Target, elongation factor Ts from the Patescibacteria group (possibly a single domain): MTGRVYAYVHNGGQVGAMIAVMSETDFAAKSAEFEVLCKELCLQIASMNPKNIKALLKQAYIRDPKKTIAELIQEYSARFKEKIVVRALERFAVK

Starting minibinder: SKAEELAKEYLEVLDLIANYVPKNLKELIALHNKLKRLARRIEKEKKIATPEEKRSFKVYLNALYTHIPFDGMDIKIQKKLLAQ

The predicted pose of the binder on its target:
């Protein structure tokens, strides 16, 4: 598998997140749609402070709380017709 | 409805959090005040909301509280964040 890294820092510099998201092809990983998913996942991590990847996947999506993050990823996976997996996440906050 | 109104405003604020870069301290303070006012309005409406609406409002509030500096927060909100 391949993938990309994406990072987001809150306006004001107090909270940020970084994620590594895996795909089957570089075509998917380099697409604008995949970048949108990565940005949304970073925003979710910064906002909701999941303890780990398992916790992230179970969280209600901050834009549409009727949907879990696992379901959001599955929607993108269906769109790309590729398996998409979160490999790693980190969150930083200055408190 | 009021709940639909608040959901729509919340999504606009999320876009600001994600994309807007304040140019100076005055604009940053204005953004934080916008977050605080929205959070207060959601807290008020949550008291009379349906169970489904309350679940969504809880997520909205948690997201908003993360992006509000402690020094500008209501003491009730600060206690909730510290308990997490």
């Amino acid at each position: 598998m391949t993938g990309r890294v994406y990072a987001y820092v809150h306006n004001g510099g107090q909270v940020g997140a970084m994620i590594a998201v895996m795909s089957e092809t570089d075509f998917a990983a380099k697409s604008a749609e995949f970048e949108v998913l990565c940005k949304e996942l970073c925003l979710q991590i910064a906002s909701m402070n999941p303890k780990n990847i398992k916790a992230l996947l179970k969280q209600a999506y901050i834009r549409d709380p009727k949907k879990t993050i696992a379901e959001l990823i599955q929607e993108y996976s269906a769109r790309f017709k590729e398996k998409i997996v979160v490999r790693a996440l980190e969150r930083f906050a200055v408190k | 409805s009021k709940a639909e109104e608040l959901a729509k405003e919340y999504l606009e604020v999320l876009d600001l959090i994600a994309n807007y870069v304040p140019k100076n301290l005055k604009e940053l303070i204005a953004l934080h005040n916008k977050l605080k006012r929205l959070a207060r309005r959601i807290e008020k409406e949550k008291k009379i909301a349906t169970p489904e609406e309350k679940r969504s409002f809880k997520v909205y509030l948690n997201a908003l509280y993360t992006h509000i500096p402690f020094d500008g927060m209501d003491i009730k909100i600060q206690k909730k964040l510290l308990a997490q």

All structures and shifts in binding described here were computed, and none was measured.

## Mutant 1

His67, on the binder's third helix, was changed to Phe. It had packed on target His10 and hydrogen-bonded to Ser47. Predicted binding strength grew greatly, and this mutant became the parent sequence. Phe67 lay against target His10, Val15 and Ala46, suggesting that this partly nonpolar patch suited a hydrophobic ring better than a polar one.

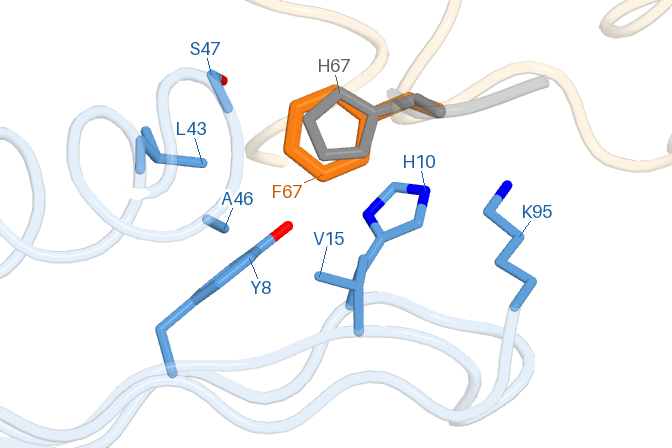
His67 to Phe, with the old side chain gray, the new one orange and target residues, including His10, Val15 and Ala46, blue. The close-ups each come from a single predicted structure, whose polar contacts are dashed; the text counts only contacts that most of the models share.

## Mutant 2

The binder changes were Leu14 to Arg, Ser56 to Leu and Tyr60 to Met. Leu14, on the first helix, had touched target Ile62 and Arg63, and the other two, on the third, had touched Pro65. Modelled binding deteriorated sharply, and no reliable complex emerged. Placing a positive charge beside target Arg63 was one plausible cause.

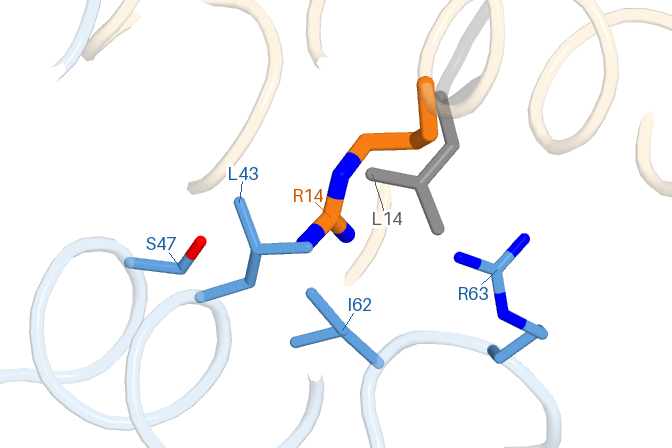
Leu14 to Arg, overlaid on the parent's pose near target Ile62 and Arg63.

## Mutant 3

This mutant combined Asn62 to Asp and Ala63 to Glu in the third helix. Asn62 had rested on target Met48, while Ala63 grazed Ser47. The changes badly hurt predicted binding, leaving the binder's placement uncertain. Burying acids near target Met48 and Ile62 may have been costly.

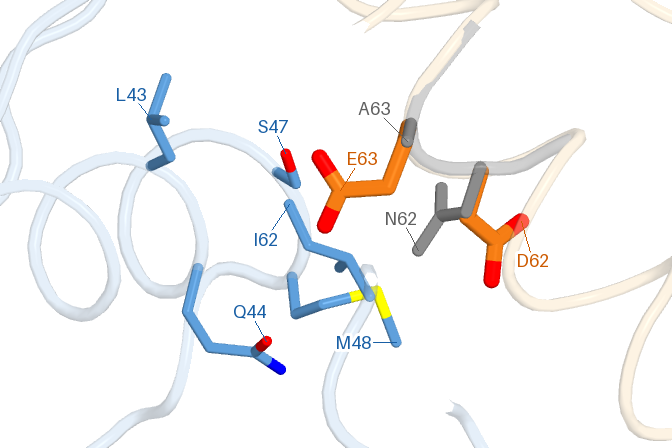
Asn62 to Asp and Ala63 to Glu, overlaid on the parent's pose near target Ser47, Met48 and Ile62.

## Mutant 4

The binder changes were Val21 to Glu and Ser56 to Ile. Val21, in a loop, had brushed target Asn11, and Ser56 had met Pro65. Computed binding strength grew, and both changes entered the parent sequence. Glu21 made no lasting contact, Ile56 stayed on Pro65, and binder Glu52 lost its salt bridge to target Lys66. Better nonpolar cover of the proline might explain the gain, though neither change was tested alone.

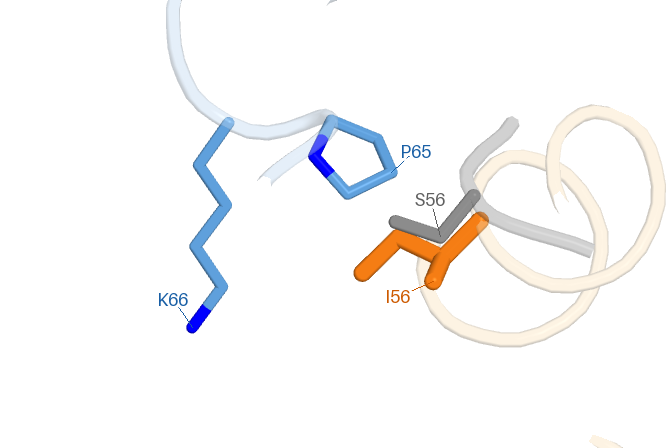
Ser56 to Ile beside target Pro65 and Lys66.

## Mutant 5

Next came Leu14 to Phe, Asp15 to Pro and Leu28 to Met. Leu14 had packed on target Ile62 and Arg63, Asp15 had formed a salt bridge with Arg63, and Leu28, on the second helix, had touched Asn11. Predicted binding deteriorated greatly. Phe14 kept its partners, but Pro15 and Met28 lost theirs, as did binder Leu11 and Pro22. Besides removing the charge pair, proline probably distorted the first helix.

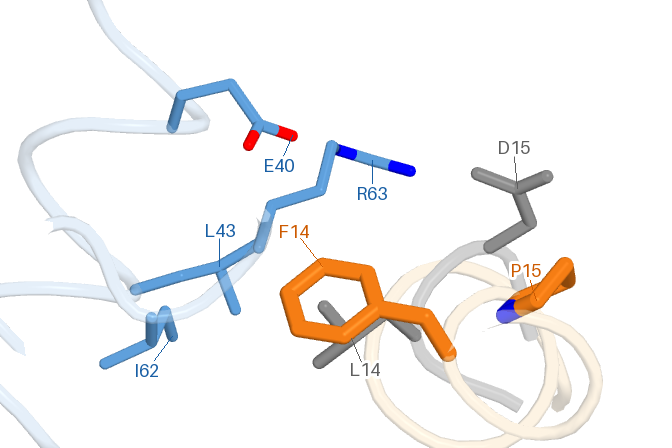
Leu14 to Phe and Asp15 to Pro near target Ile62 and Arg63.

## Mutant 6

The binder changes were Asp15 to Asn, Leu31 to Val and Ile68 to Val. Asp15 had paired with target Arg63, Leu31 had touched Asn11, and the Ile68 backbone had hydrogen-bonded to Lys95. Together they severely hurt modelled binding. Val68 kept its backbone bond, Val31 no longer reached Asn11, and Asn15 offered Arg63 only a neutral hydrogen bond. Both the lost charge and the smaller side chains could have contributed.

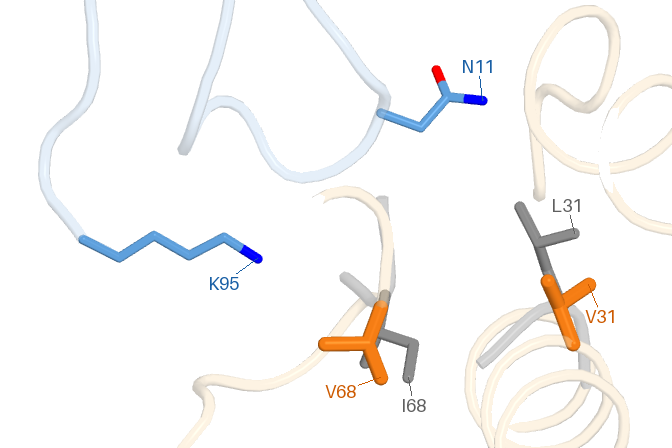
Leu31 to Val and Ile68 to Val, with target Asn11 and Lys95.

## Mutant 7

This mutant paired Ile56 to Val with Phe70 to Tyr, both on the third helix. Ile56 had covered target Pro65, whereas Phe70 had no stable partner in the parent sequence. Predicted binding strength shrank. Val56 still touched Pro65 and Tyr70 remained unengaged, so the contacts offered no clear explanation.

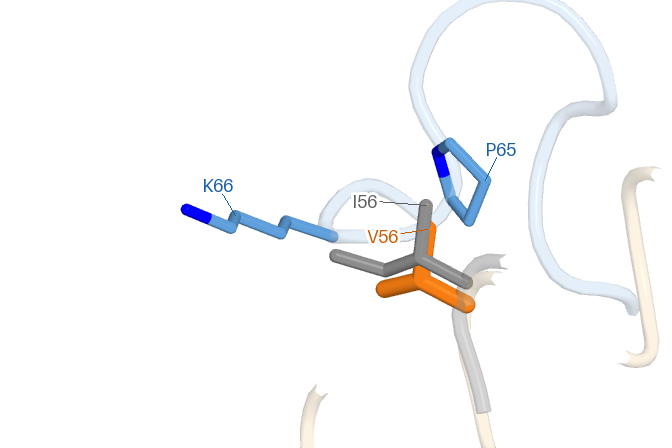
Ile56 to Val beside target Pro65 and Lys66.

## Mutant 8

Ala18 to Gln, on the first helix, accompanied Ile56 to Val. The Ala18 backbone had hydrogen-bonded to target Lys39, and Ile56 had lain on Pro65. Computed binding deteriorated. Yet Gln18 packed on target Lys39 and Leu43 and hydrogen-bonded to Glu40 and Arg63, while Val56 stayed on Pro65. The new bonds may not have repaid the cost of burying an amide, or the valine may have been responsible.

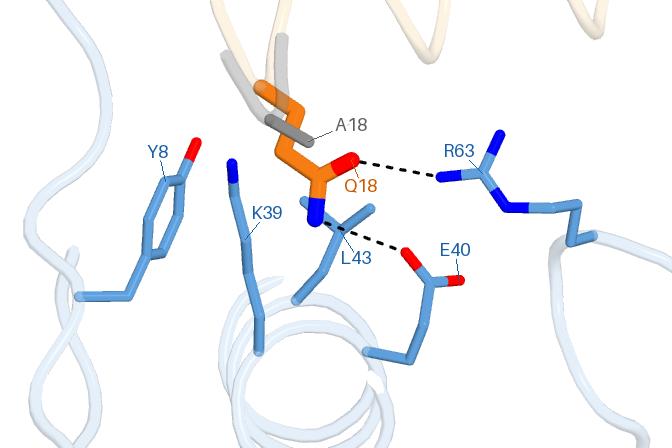
Ala18 to Gln among target Lys39, Glu40, Leu43 and Arg63.

## Mutant 9

Lys36 to Ala, on the second helix, was combined with Ile56 to Val. Lys36 had made no persistent target contact, and Ile56 had touched Pro65. The pair hurt predicted binding. Val56 kept its contact and Ala36 made none, while target Asn11 traded binder Leu28 and Leu31 for Glu21. The recurring losses with Val56 hinted that its smaller size cost some packing, but it was never tested alone.

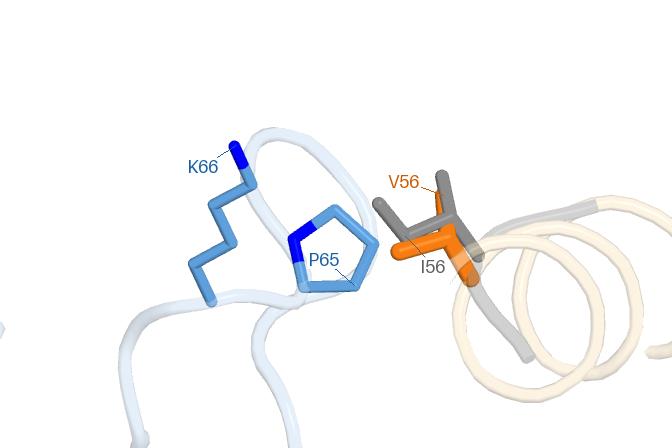
Ile56 to Val, with target Pro65 and Lys66.

## Mutant 10

The binder changes were Ala18 to Met and Ile68 to Ala. The old residues had made backbone hydrogen bonds to target Lys39 and Lys95, respectively. Modelled binding strength shrank. Met18 reached target Leu43, but both bonds disappeared, along with those from binder Ile17 to target Tyr8 and binder Asn19 to Lys39. The longer side chain may have nudged the first helix out of position.

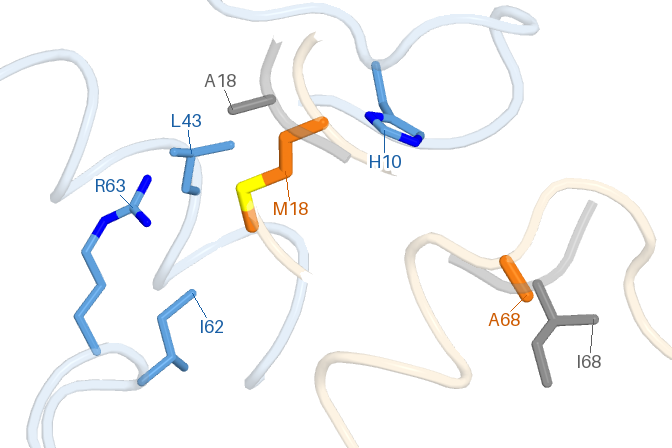
Ala18 to Met and Ile68 to Ala, with the parent overlaid on the new pose near target His10, Leu43 and Ile62.

## Mutant 11

This mutant carried Tyr65 to Phe and Thr66 to Leu, in the third helix. Tyr65 had grazed target Lys95. Thr66 had packed on target Val15 and Ser47, bonding to the Ser47 backbone and, through its own backbone, to Lys95. Predicted binding deteriorated markedly. Phe65 made no stable contact, and Leu66 lost Val15 and the Ser47 hydrogen bond. Leucine's lack of a hydroxyl was a likely contributor.

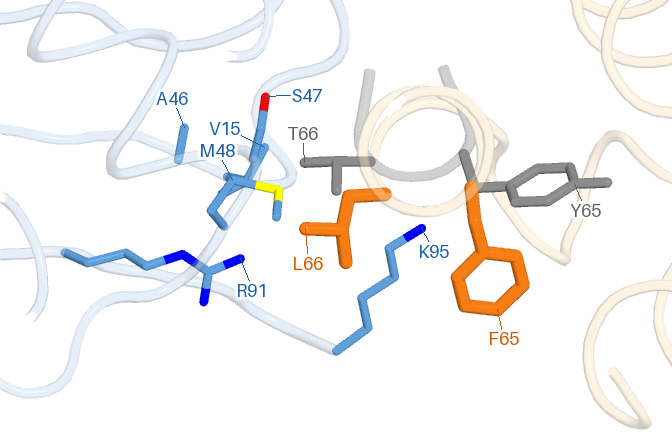
Tyr65 to Phe and Thr66 to Leu near target Val15, Ser47 and Lys95.

## Mutant 12

The binder changes were Ala63 to Tyr, Phe67 to Thr and Asp74 to Leu. Ala63 had touched target Ile62, Phe67 had nestled among Tyr8, His10, Leu43, Ala46 and Ser47, and Asp74 had skimmed Gln14. The combination greatly hurt computed binding, and no dependable pose was found. Threonine probably underfilled the ring's site, and tyrosine may have crowded Ile62.

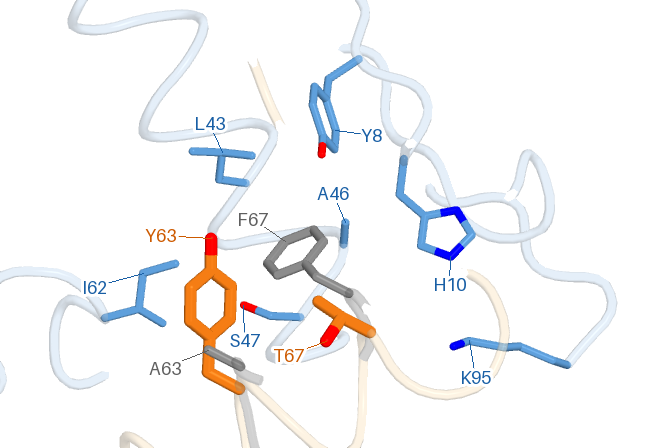
Ala63 to Tyr and Phe67 to Thr, overlaid on the parent's pose near target His10, Leu43, Ser47 and Ile62.

## Mutant 13

Ile56 to Val and Phe70 to Tyr returned, now with Pro69 to Lys. Ile56 had packed on target Pro65, Pro69 had lightly touched His10, Gly12 and Gln14, and Phe70 had lacked a stable partner. Predicted binding strength grew greatly, and all three changes joined the parent sequence.

Val56 remained on target Pro65 and Lys69 only brushed Lys95, but Tyr70 now packed on Gln14, Val15 and Ala93 and hydrogen-bonded to the Lys95 backbone. Only Pro69 to Lys separated this from mutant 7, so it made the difference in this background. Removing the proline probably let the third helix bring Tyr70 onto the target.

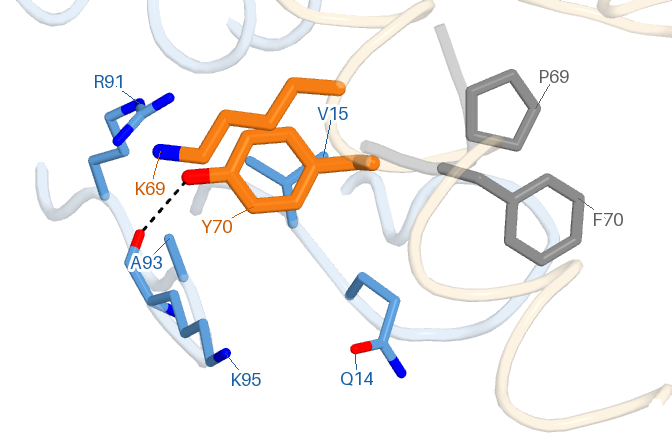
Pro69 to Lys and Phe70 to Tyr, with the parent overlaid on the new pose near target Gln14, Val15, Ala93 and Lys95.

## Mutant 14

The binder changes were Ala18 to Val and Tyr70 to Trp. Ala18 had bonded to target Lys39 through its backbone and touched Leu43, while Tyr70 had engaged Gln14, Val15, Ala93 and Lys95. Modelled binding deteriorated. Val18 packed on Lys39 and Leu43, and Trp70 shifted to target His10, Val15, Ala46 and Ser47. Both positions lost their hydrogen bonds, which the new packing apparently could not replace.

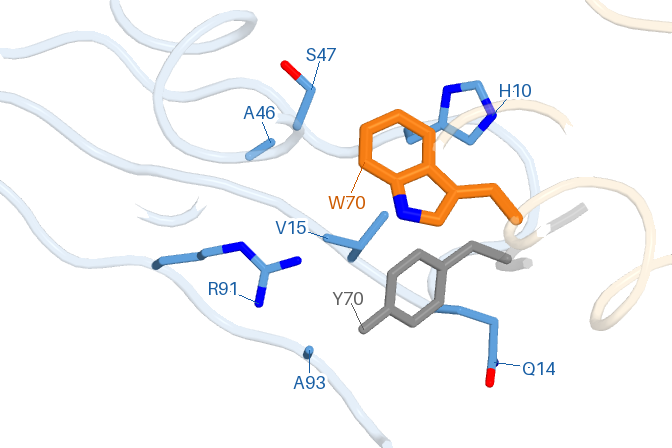
Tyr70 to Trp among target His10, Val15, Ser47 and Ala93.

## Mutant 15

This mutant paired Ala63 to Val with Asp74 to Gly. Ala63 had rested on target Ile62, and Asp74 had only skirted Asn11, Gly12 and Gln14. The changes were roughly neutral for predicted binding and were not carried forward. Val63 touched target Ser47 as well as Ile62, and Gly74 made no lasting contact. A modest nonpolar enlargement seemed tolerable at position 63.

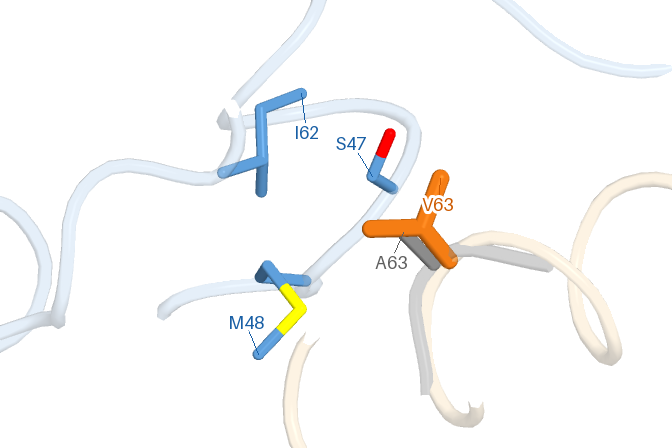
Ala63 to Val beside target Ser47, Met48 and Ile62.

## Mutant 16

The binder changes were Asp15 to Arg, Ala63 to Arg and Asp71 to Glu. The old residues had, respectively, formed a salt bridge with target Arg63, packed on Ile62 and hydrogen-bonded to His10. Computed binding strength shrank sharply, with no trustworthy pose. Arg15 would have faced a like charge, and the arginine at binder position 63 was probably too large and polar for its site.

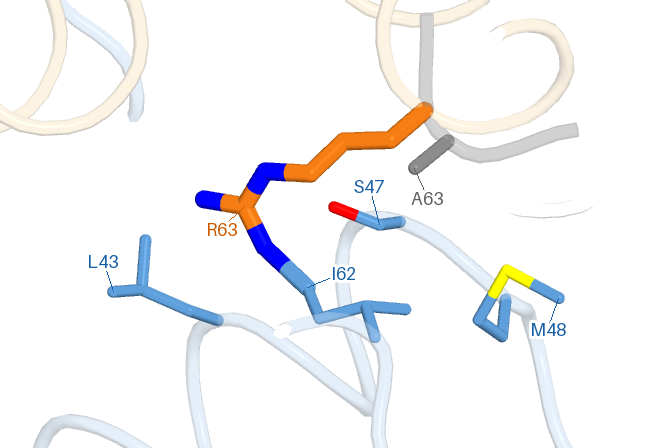
Ala63 to Arg near target Leu43, Ser47, Met48 and Ile62.

## What the predictions favored

The best design was mutant 13: SKAEELAKEYLEVLDLIANYEPKNLKELIALHNKLKRLARRIEKEKKIATPEEKRVFKVYLNALYTFIKYDGMDIKIQKKLLAQ

It differed from the start at Glu21, Val56, Phe67, Lys69 and Tyr70, and was predicted to bind far better, with a confidently modelled interface.

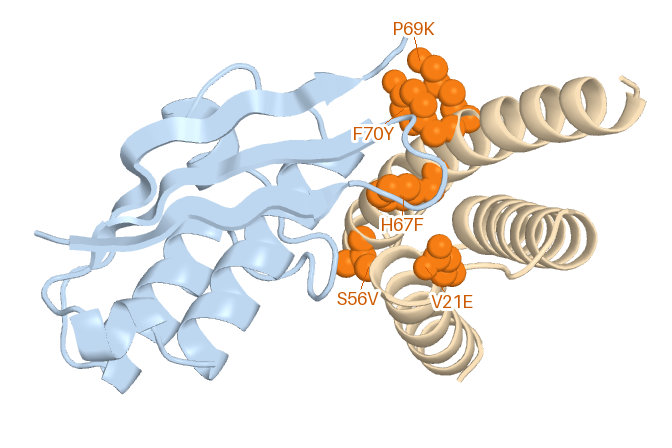
The final complex, with the target pale blue, the binder pale orange and side chains that differ from the start as orange spheres.

On the binder's third helix, the predictions favored a hydrophobic ring at 67 against target His10, Leu43 and Ser47, and tyrosine at 70 over Val15 and Ala93, with lysine replacing proline at 69. Thr66 and Asp71 supplied hydrogen bonds to target Ser47 and His10. A small nonpolar residue suited 63, while Val56, Val59 and Tyr60 covered target Pro65. Ile remained worth retesting at 56.

On the first helix, they favored Leu14 beside Tyr10 against target Ile62, an acid at 15 facing Arg63, and alanine at 18, whose backbone bonded to Lys39.

Most changes came in groups, so the warnings were tentative. The models argued against removing the charge at binder position 15, enlarging 18, placing charged or bulky residues at 63, shrinking 67, or giving up the hydroxyls at 66 and 70.